# Substitutions in a nanobody designed against a Weissella capsid protein

The target is a capsid protein from Weissella: MNNDNFLEQLQRSLNNNLELPLQVKRTFLTDEPSIALFPVPGGGVTTEYWDGTKDMDYMWQLMVQVNSAEQAATAMWAIYGYLADDELEVNSSDGSYIFNSMQIQQPTLEGEKNGMIVWSISGTAKLTIENTEE

The starting nanobody is: QVQLQESGGGLVQAGGSLRLSCAGSGRTSILDVMAWFRQAPGKEREFVSSINLDDGDIVYRDSVKGRFTIARDNAANAVYLQMNSLKPEDTAVYYCAALSFRRQSDYWGQGTQVTVSS

Predicted structure:
């Protein structure tokens, strides 16, 4: 059963709203041309309210790895521009969370790996979730 | 908590085969991606293969394509790595890894040694 979650909606938002050289995939970074999106440590519940709702930080990273430095940079800056928009919405399709905002860092050029150029970007989604499974 | 346990490593001659298994215990229903990594002495850990448990997407590093096969067994809640046509450069400790998107966490096994003699 595929339940909606924030990372899936972020992946879909990027793939549906940007023209990228590769589809964003929720997975580990590989040794092939890819755009990988994955969670990173440091997030979690920040506030819990009396009715059991919770504010949470969802920390994530995206890495663009492609053979062309121009394609890598173009893709990464398009992703940044899309995610840095004050009107960004990455809404749940099933009500499992409320999207409040995105804190996004500037992209970082990581360098060359296996003949490919690697860029990374990190962000923190500020979410509210109702009293759900722990 | 989720724990991952690798098995199936060992010593094999070049050209031989091994099958690695990664069994998960605990709340494995939260896992979204399972993967194999490897690390040779003095080298960085490197990606080998992955399978996305939601959509079935499979990825291999180029140097193992056609030789290694990742597969899942839903009944056993396990992931396998069939390694054929092994080469001495495949010698490494192989780690099972997993991602949980809901828990914003990754999980790692303790590794299993694979040694390929020439």
């Amino acid at each position: 059963m595929n339940n909606d979650n924030f990372l899936e909606q972020l992946q879909r938002s990027l793939n549906n709203n940007l023209e990228l050289p590769l589809q964003v995939k929720r997975t580990f970074l590989t040794d092939e041309p890819s755009i990988a999106l994955f969670p990173v440590p440091g997030g979690g519940v920040t506030t819990e309210y009396w009715d059991g709702t919770k504010d949470m930080d969802y920390m994530w990273q995206l890495m663009v790895q492609v053979n062309s430095a121009e394609q890598a940079a173009t893709a990464m800056w398009a992703i940044y521009g899309y995610l840095a928009d004050d009107e960004l919405e990455v809404n749940s399709s099933d009500g499992s969370y409320i999207f409040n905002s995105m804190q996004i860092q500037q992209p970082t050029l990581e360098g060359e790996k296996n003949g490919m150029i690697v860029w990374s970007i990190s962000g923190t989604a500020k979410l509210t979730i109702e009293n759900t499974e722990e | 908590q989720v724990q991952l346990q690798e098995s199936g490593g060992g010593l094999v001659q070049a050209g031989g085969s091994l099958r690695l298994s990664c069994a998960g215990s605990g709340r494995t229903s939260i896992l979204d991606v399972m993967a194999w990594f490897r690390q040779a002495p003095g080298k960085e850990r490197e990606f080998v293969s992955s399978i996305n448990l939601d959509d079935g997407d499979i990825v291999y590093r180029d140097s193992v394509k056609g030789r290694f096969t990742i597969a899942r067994d839903n009944a056993a809640n396990a992931v396998y790595l069939q390694m054929n046509s092994l080469k001495p450069e495949d010698t490494a400790v192989y780690y099972c890894a997993a991602l949980s998107f809901r828990r914003q966490s990754d999980y790692w096994g303790q590794g299993t040694q694979v040694t390929v003699s020439s």

All structures and binding effects described here are computed rather than measured.

1. The first mutant is D57S+Q104F. In the starting nanobody, D57 in CDR2 forms a salt bridge with target K25, while Q104 in CDR3 lies against target P39 and Y58 and hydrogen-bonds to the backbone of M59. Predicted affinity decreases sharply, and no reliable binding pose emerges. Lost polar interactions may be responsible, but the two effects cannot be separated.

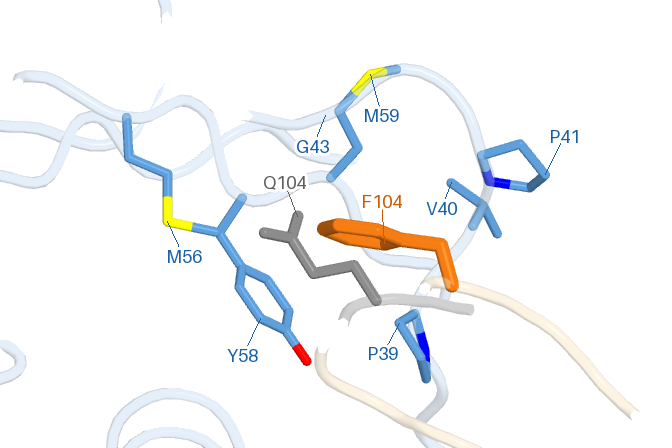
Q104F is shown near target P39, Y58 and M59, with the old side chain gray, the new one orange and target residues blue. Each close-up shows one of several predicted models, with close polar atoms joined by dashes; the text goes by what most predictions agree on, which may be fewer bonds.

2. R102L, also made in the starting design, replaces a CDR3 arginine that grazes target N3 and E133. The mutant is a poorer predicted binder. Leucine only brushes target M56, and such marginal contacts do not explain the loss.

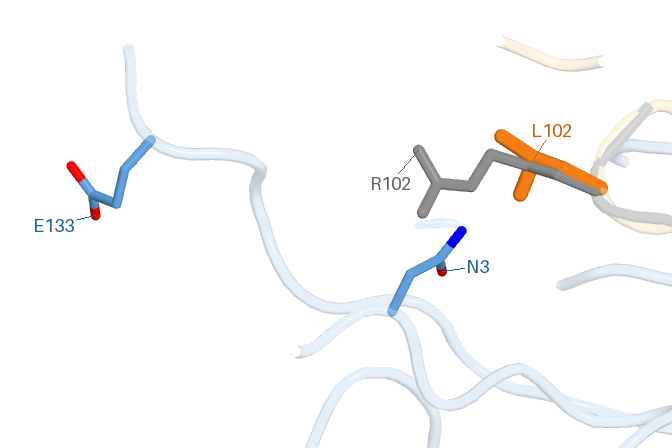
R102L is shown with target N3 and E133.

3. N52D puts a negative charge in CDR2, where asparagine makes faint contact with target R26. Predicted affinity increases, and this becomes the best design so far. Aspartate has no persistent partner, though longer-range attraction to target K25 and R26 may help.

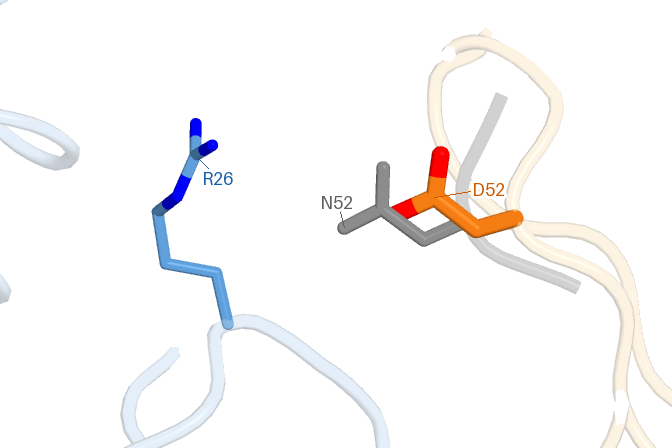
N52D is shown beside target R26.

4. D106Q neutralizes a CDR3 aspartate that has no lasting target contact. The result is a large predicted gain, and the substitution is kept alongside N52D. Glutamine hydrogen-bonds to the backbone of target P39, while binder Q104 switches its backbone partner from target M59 to target D57. The amide probably helps because, unlike a carboxylate, it can donate a hydrogen bond.

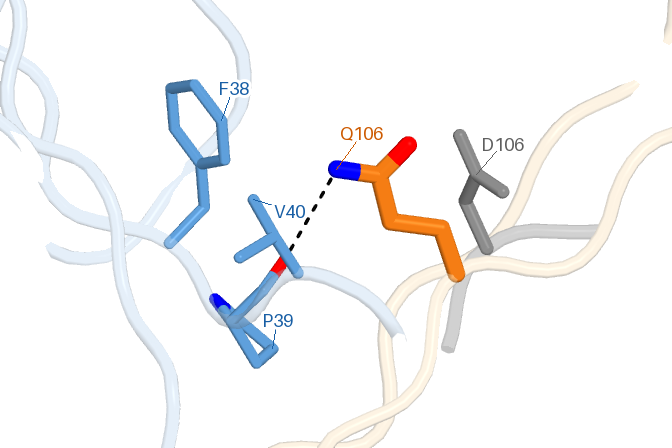
D106Q is shown with target F38, P39 and V40.

5. V59Q exchanges a CDR2 valine that skims target T30 for a longer, polar residue. Predicted affinity is essentially unchanged from the best design so far, and valine stays. Glutamine makes only glancing contact with target K25, suggesting a peripheral position.

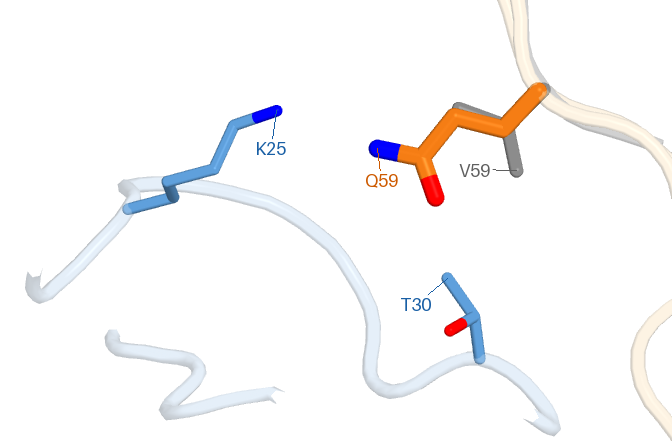
V59Q is shown with target K25 and T30.

6. V33M lengthens a CDR1 side chain that rests on target F28. Predicted affinity is lower. Methionine contacts both target T27 and F28, but the salt bridge between binder D57 and target K25 disappears. The added bulk may shift the neighboring loops at a cost that outweighs the extra packing.

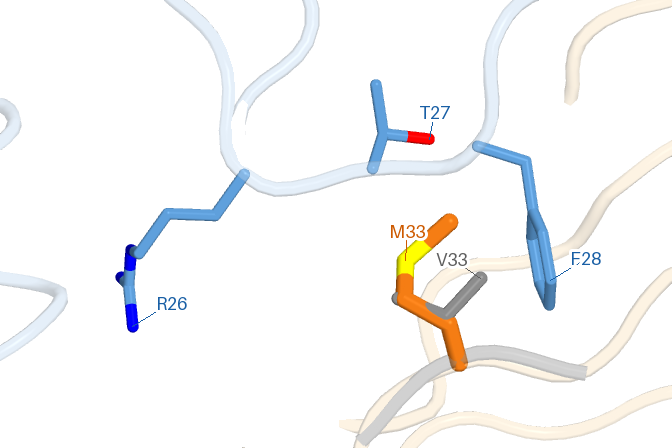
V33M is shown with target R26, T27 and F28.

7. F101Y adds a hydroxyl to a CDR3 ring nestled against target L7, R26 and P39; this residue's backbone also hydrogen-bonds to target Y58. A large predicted loss follows. Tyrosine retains these contacts and adds a hydrogen bond to the backbone of target R26, so contacts alone do not explain it. Stripping water from the hydroxyl may cost more than the bond repays.

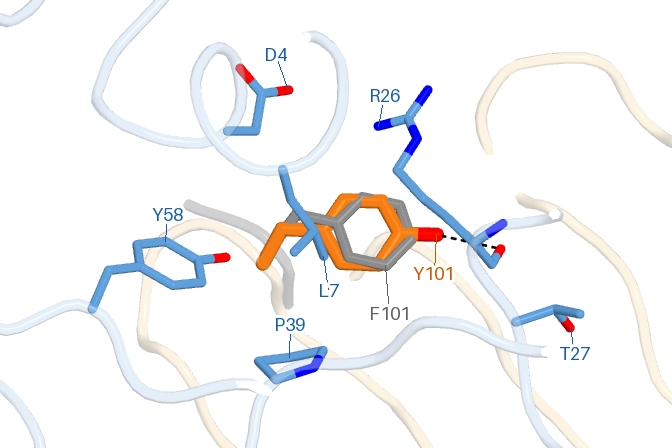
F101Y is shown among target L7, R26, P39 and Y58.

8. S105F places an aromatic ring where a CDR3 serine lightly touches target P39. Predicted affinity decreases. Phenylalanine engages P39 no more closely, and binder Q104 loses its hydrogen bond to the backbone of target D57. The ring plausibly disturbs the loop without adding useful packing.

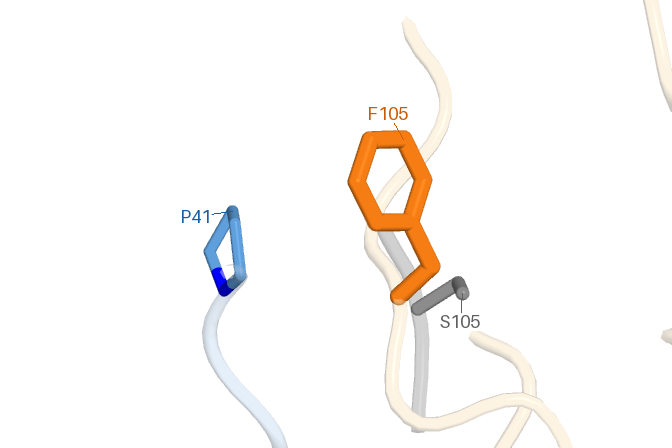
S105F is shown near target P41.

9. L99E+R102L alters two CDR3 residues. In the best design so far, L99 sits against target T27, F28 and F38, and R102 against target D4. This is a much poorer predicted binder, with no well-defined pose. A charge facing the two target phenylalanines is probably unfavorable, although R102L, a predicted loss in the starting design, may contribute.

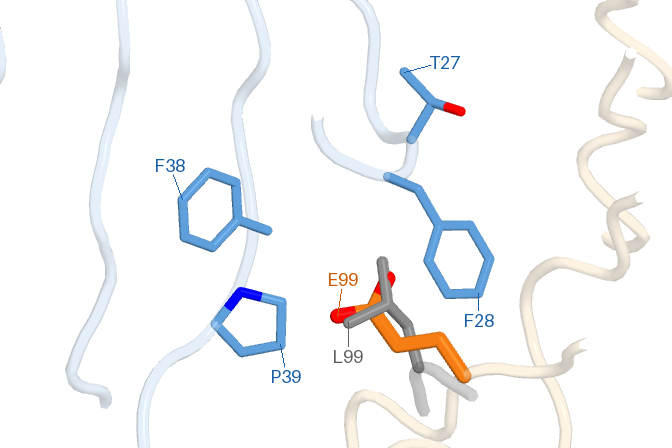
L99E is shown with target T27, F28, F38 and P39.

10. L99W substitutes tryptophan for the same leucine that meets target T27, F28 and F38. Predicted affinity is far lower, and the nanobody cannot be placed with confidence. Hydrophobicity alone appears insufficient, perhaps because the indole is too large for the space.

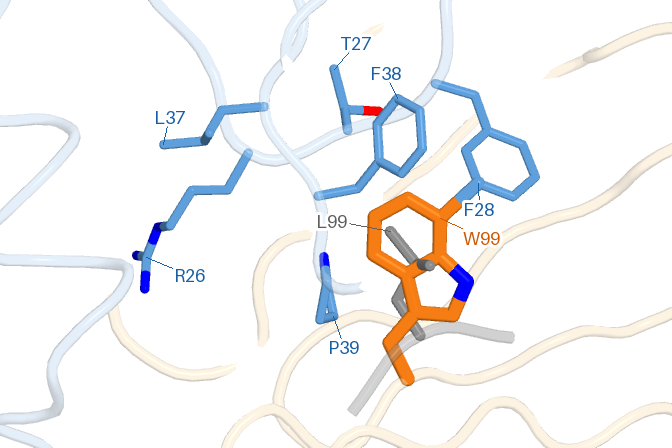
L99W is shown among target T27, F28, L37 and F38.

11. L99V presents a shorter, beta-branched side chain to the leucine's partners, target T27, F28 and F38. The predicted loss is large. Valine contacts target F28 and P39 but gives up T27 and F38. Together, the mutants at this position suggest that leucine's reach and shape matter as well as its nonpolar character.

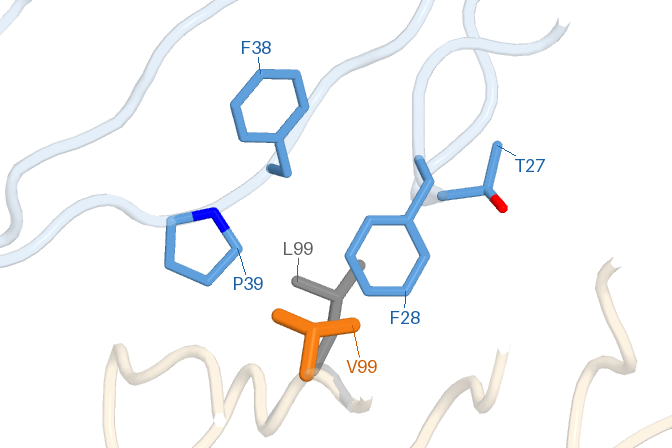
L99V is shown with target T27, F28, F38 and P39.

12. A97W enlarges a CDR3 alanine whose methyl group meets target F28. Predicted affinity decreases greatly. No dependable pose is found, possibly because tryptophan fills the space that the target's ring needs.

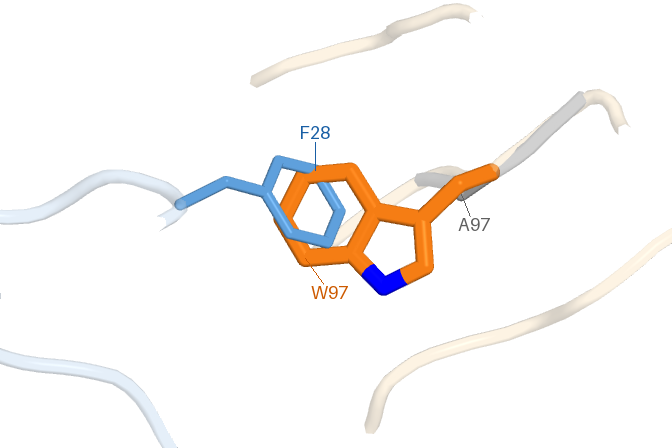
A97W is laid onto the earlier design's pose beside target F28.

13. Q104K replaces the CDR3 glutamine that leans on target Y58 and hydrogen-bonds to the backbone of target D57. The outcome is a predicted loss. Lysine lies along target M56 and Y58 but lacks the hydrogen bond, suggesting that packing does not make up for the amide's interaction.

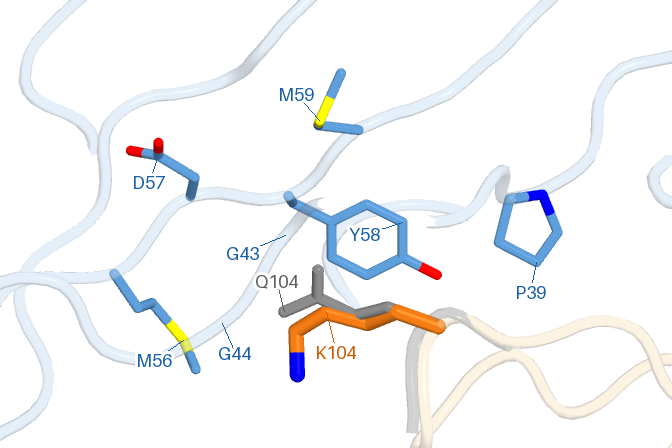
Q104K is shown with target M56, D57, Y58 and M59.

14. D57E+S105G lengthens the CDR2 acid paired with target K25 and removes the serine side chain near target P39. Predicted affinity is higher, and both substitutions join N52D+D106Q in the best design so far. Glutamate preserves the salt bridge, glycine still only grazes P39, and binder L99 now reaches P39 too. A better-placed charge or a more flexible CDR3 could account for the gain, but neither substitution is tested alone.

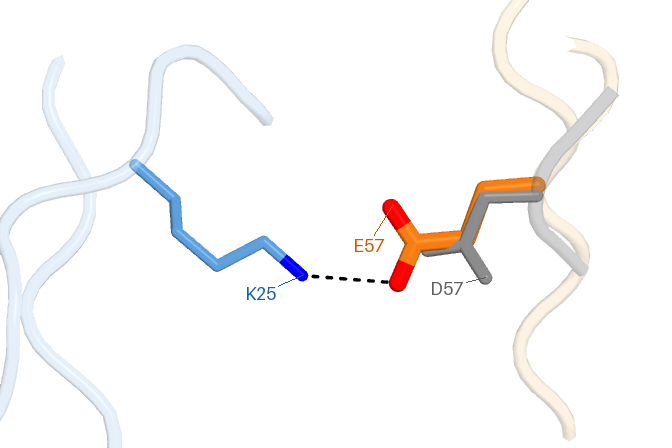
D57E is shown beside target K25.

15. V33N+R102D changes the CDR1 valine resting on target F28 and the CDR3 arginine that now brushes target N2. The pair gives a poorer predicted binder. Asparagine hydrogen-bonds to target T27 in place of the F28 contact, and aspartate settles against target N2. Reduced nonpolar packing is a plausible cause, though the charge reversal may also matter.

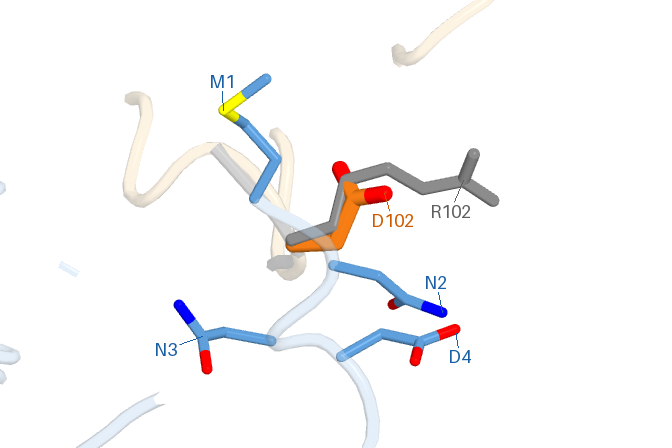
R102D is shown with target M1, N2, N3 and D4.

16. A97V+A98L enlarges adjacent CDR3 alanines, the first lying against target F28 and the second scarcely reaching it. Predicted affinity is much lower. Valine keeps the F28 contact, leucine finds no stable partner, and binder Q104 and Q106 both lose their hydrogen bonds to the target backbone. Bulk at the base of CDR3 may displace the rest of the loop, although either substitution could be responsible.

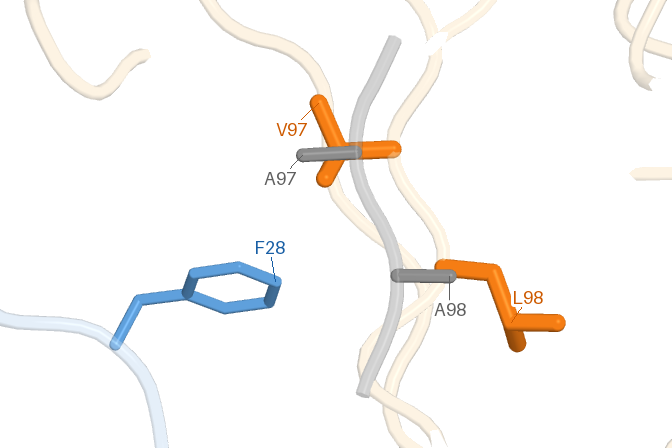
A97V+A98L is shown beside target F28.

The best design overall carries N52D+D57E+S105G+D106Q and is a much better predicted binder than the starting nanobody, with a confidently modelled interface. Its sequence is: QVQLQESGGGLVQAGGSLRLSCAGSGRTSILDVMAWFRQAPGKEREFVSSIDLDDGEIVYRDSVKGRFTIARDNAANAVYLQMNSLKPEDTAVYYCAALSFRRQGQYWGQGTQVTVSS

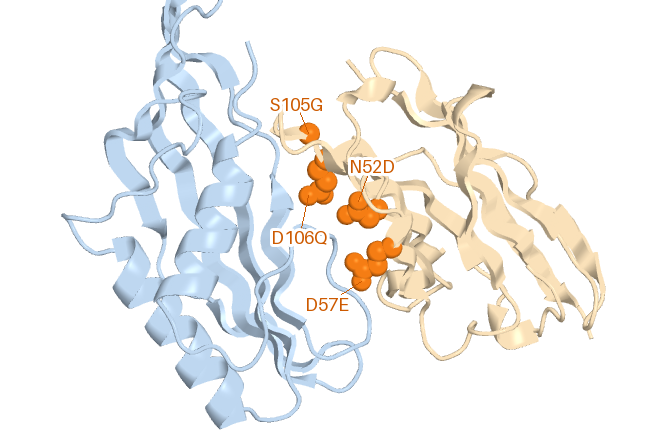
The whole complex is shown with the target pale blue, the binder pale orange and the side chains that differ from the start as orange spheres.

The predictions favor a closely fitted nonpolar surface around target F28, supplied by binder V33, A35, F37, A97 and L99. Position 97 appears to need a small side chain, and position 99 prefers leucine, which spans target T27, F28, F38 and P39. At binder position 101, phenylalanine suits the surface formed by target L7, R26 and P39 far better than tyrosine does. Binder F47 and V59 add packing against target T30.

Around this core, the predictions favor glutamines at binder positions 104 and 106, which hydrogen-bond to the backbone of target D57 and P39. They also favor an acidic CDR2, with aspartate at 52 and a carboxylate at 57 facing target K25. Glutamate at 57 is favorable in combination with glycine at 105.

The changes to avoid in the binder are added bulk at 33, 97 or 105, a different size or a charge at 99, a hydroxyl on the ring at 101, and loss of the amide at 104. Every mutant that replaces binder R102 is also a predicted loss, though its contacts offer no clear reason. Against this target, an added contact is most promising when it leaves the existing nonpolar fit and polar anchors undisturbed.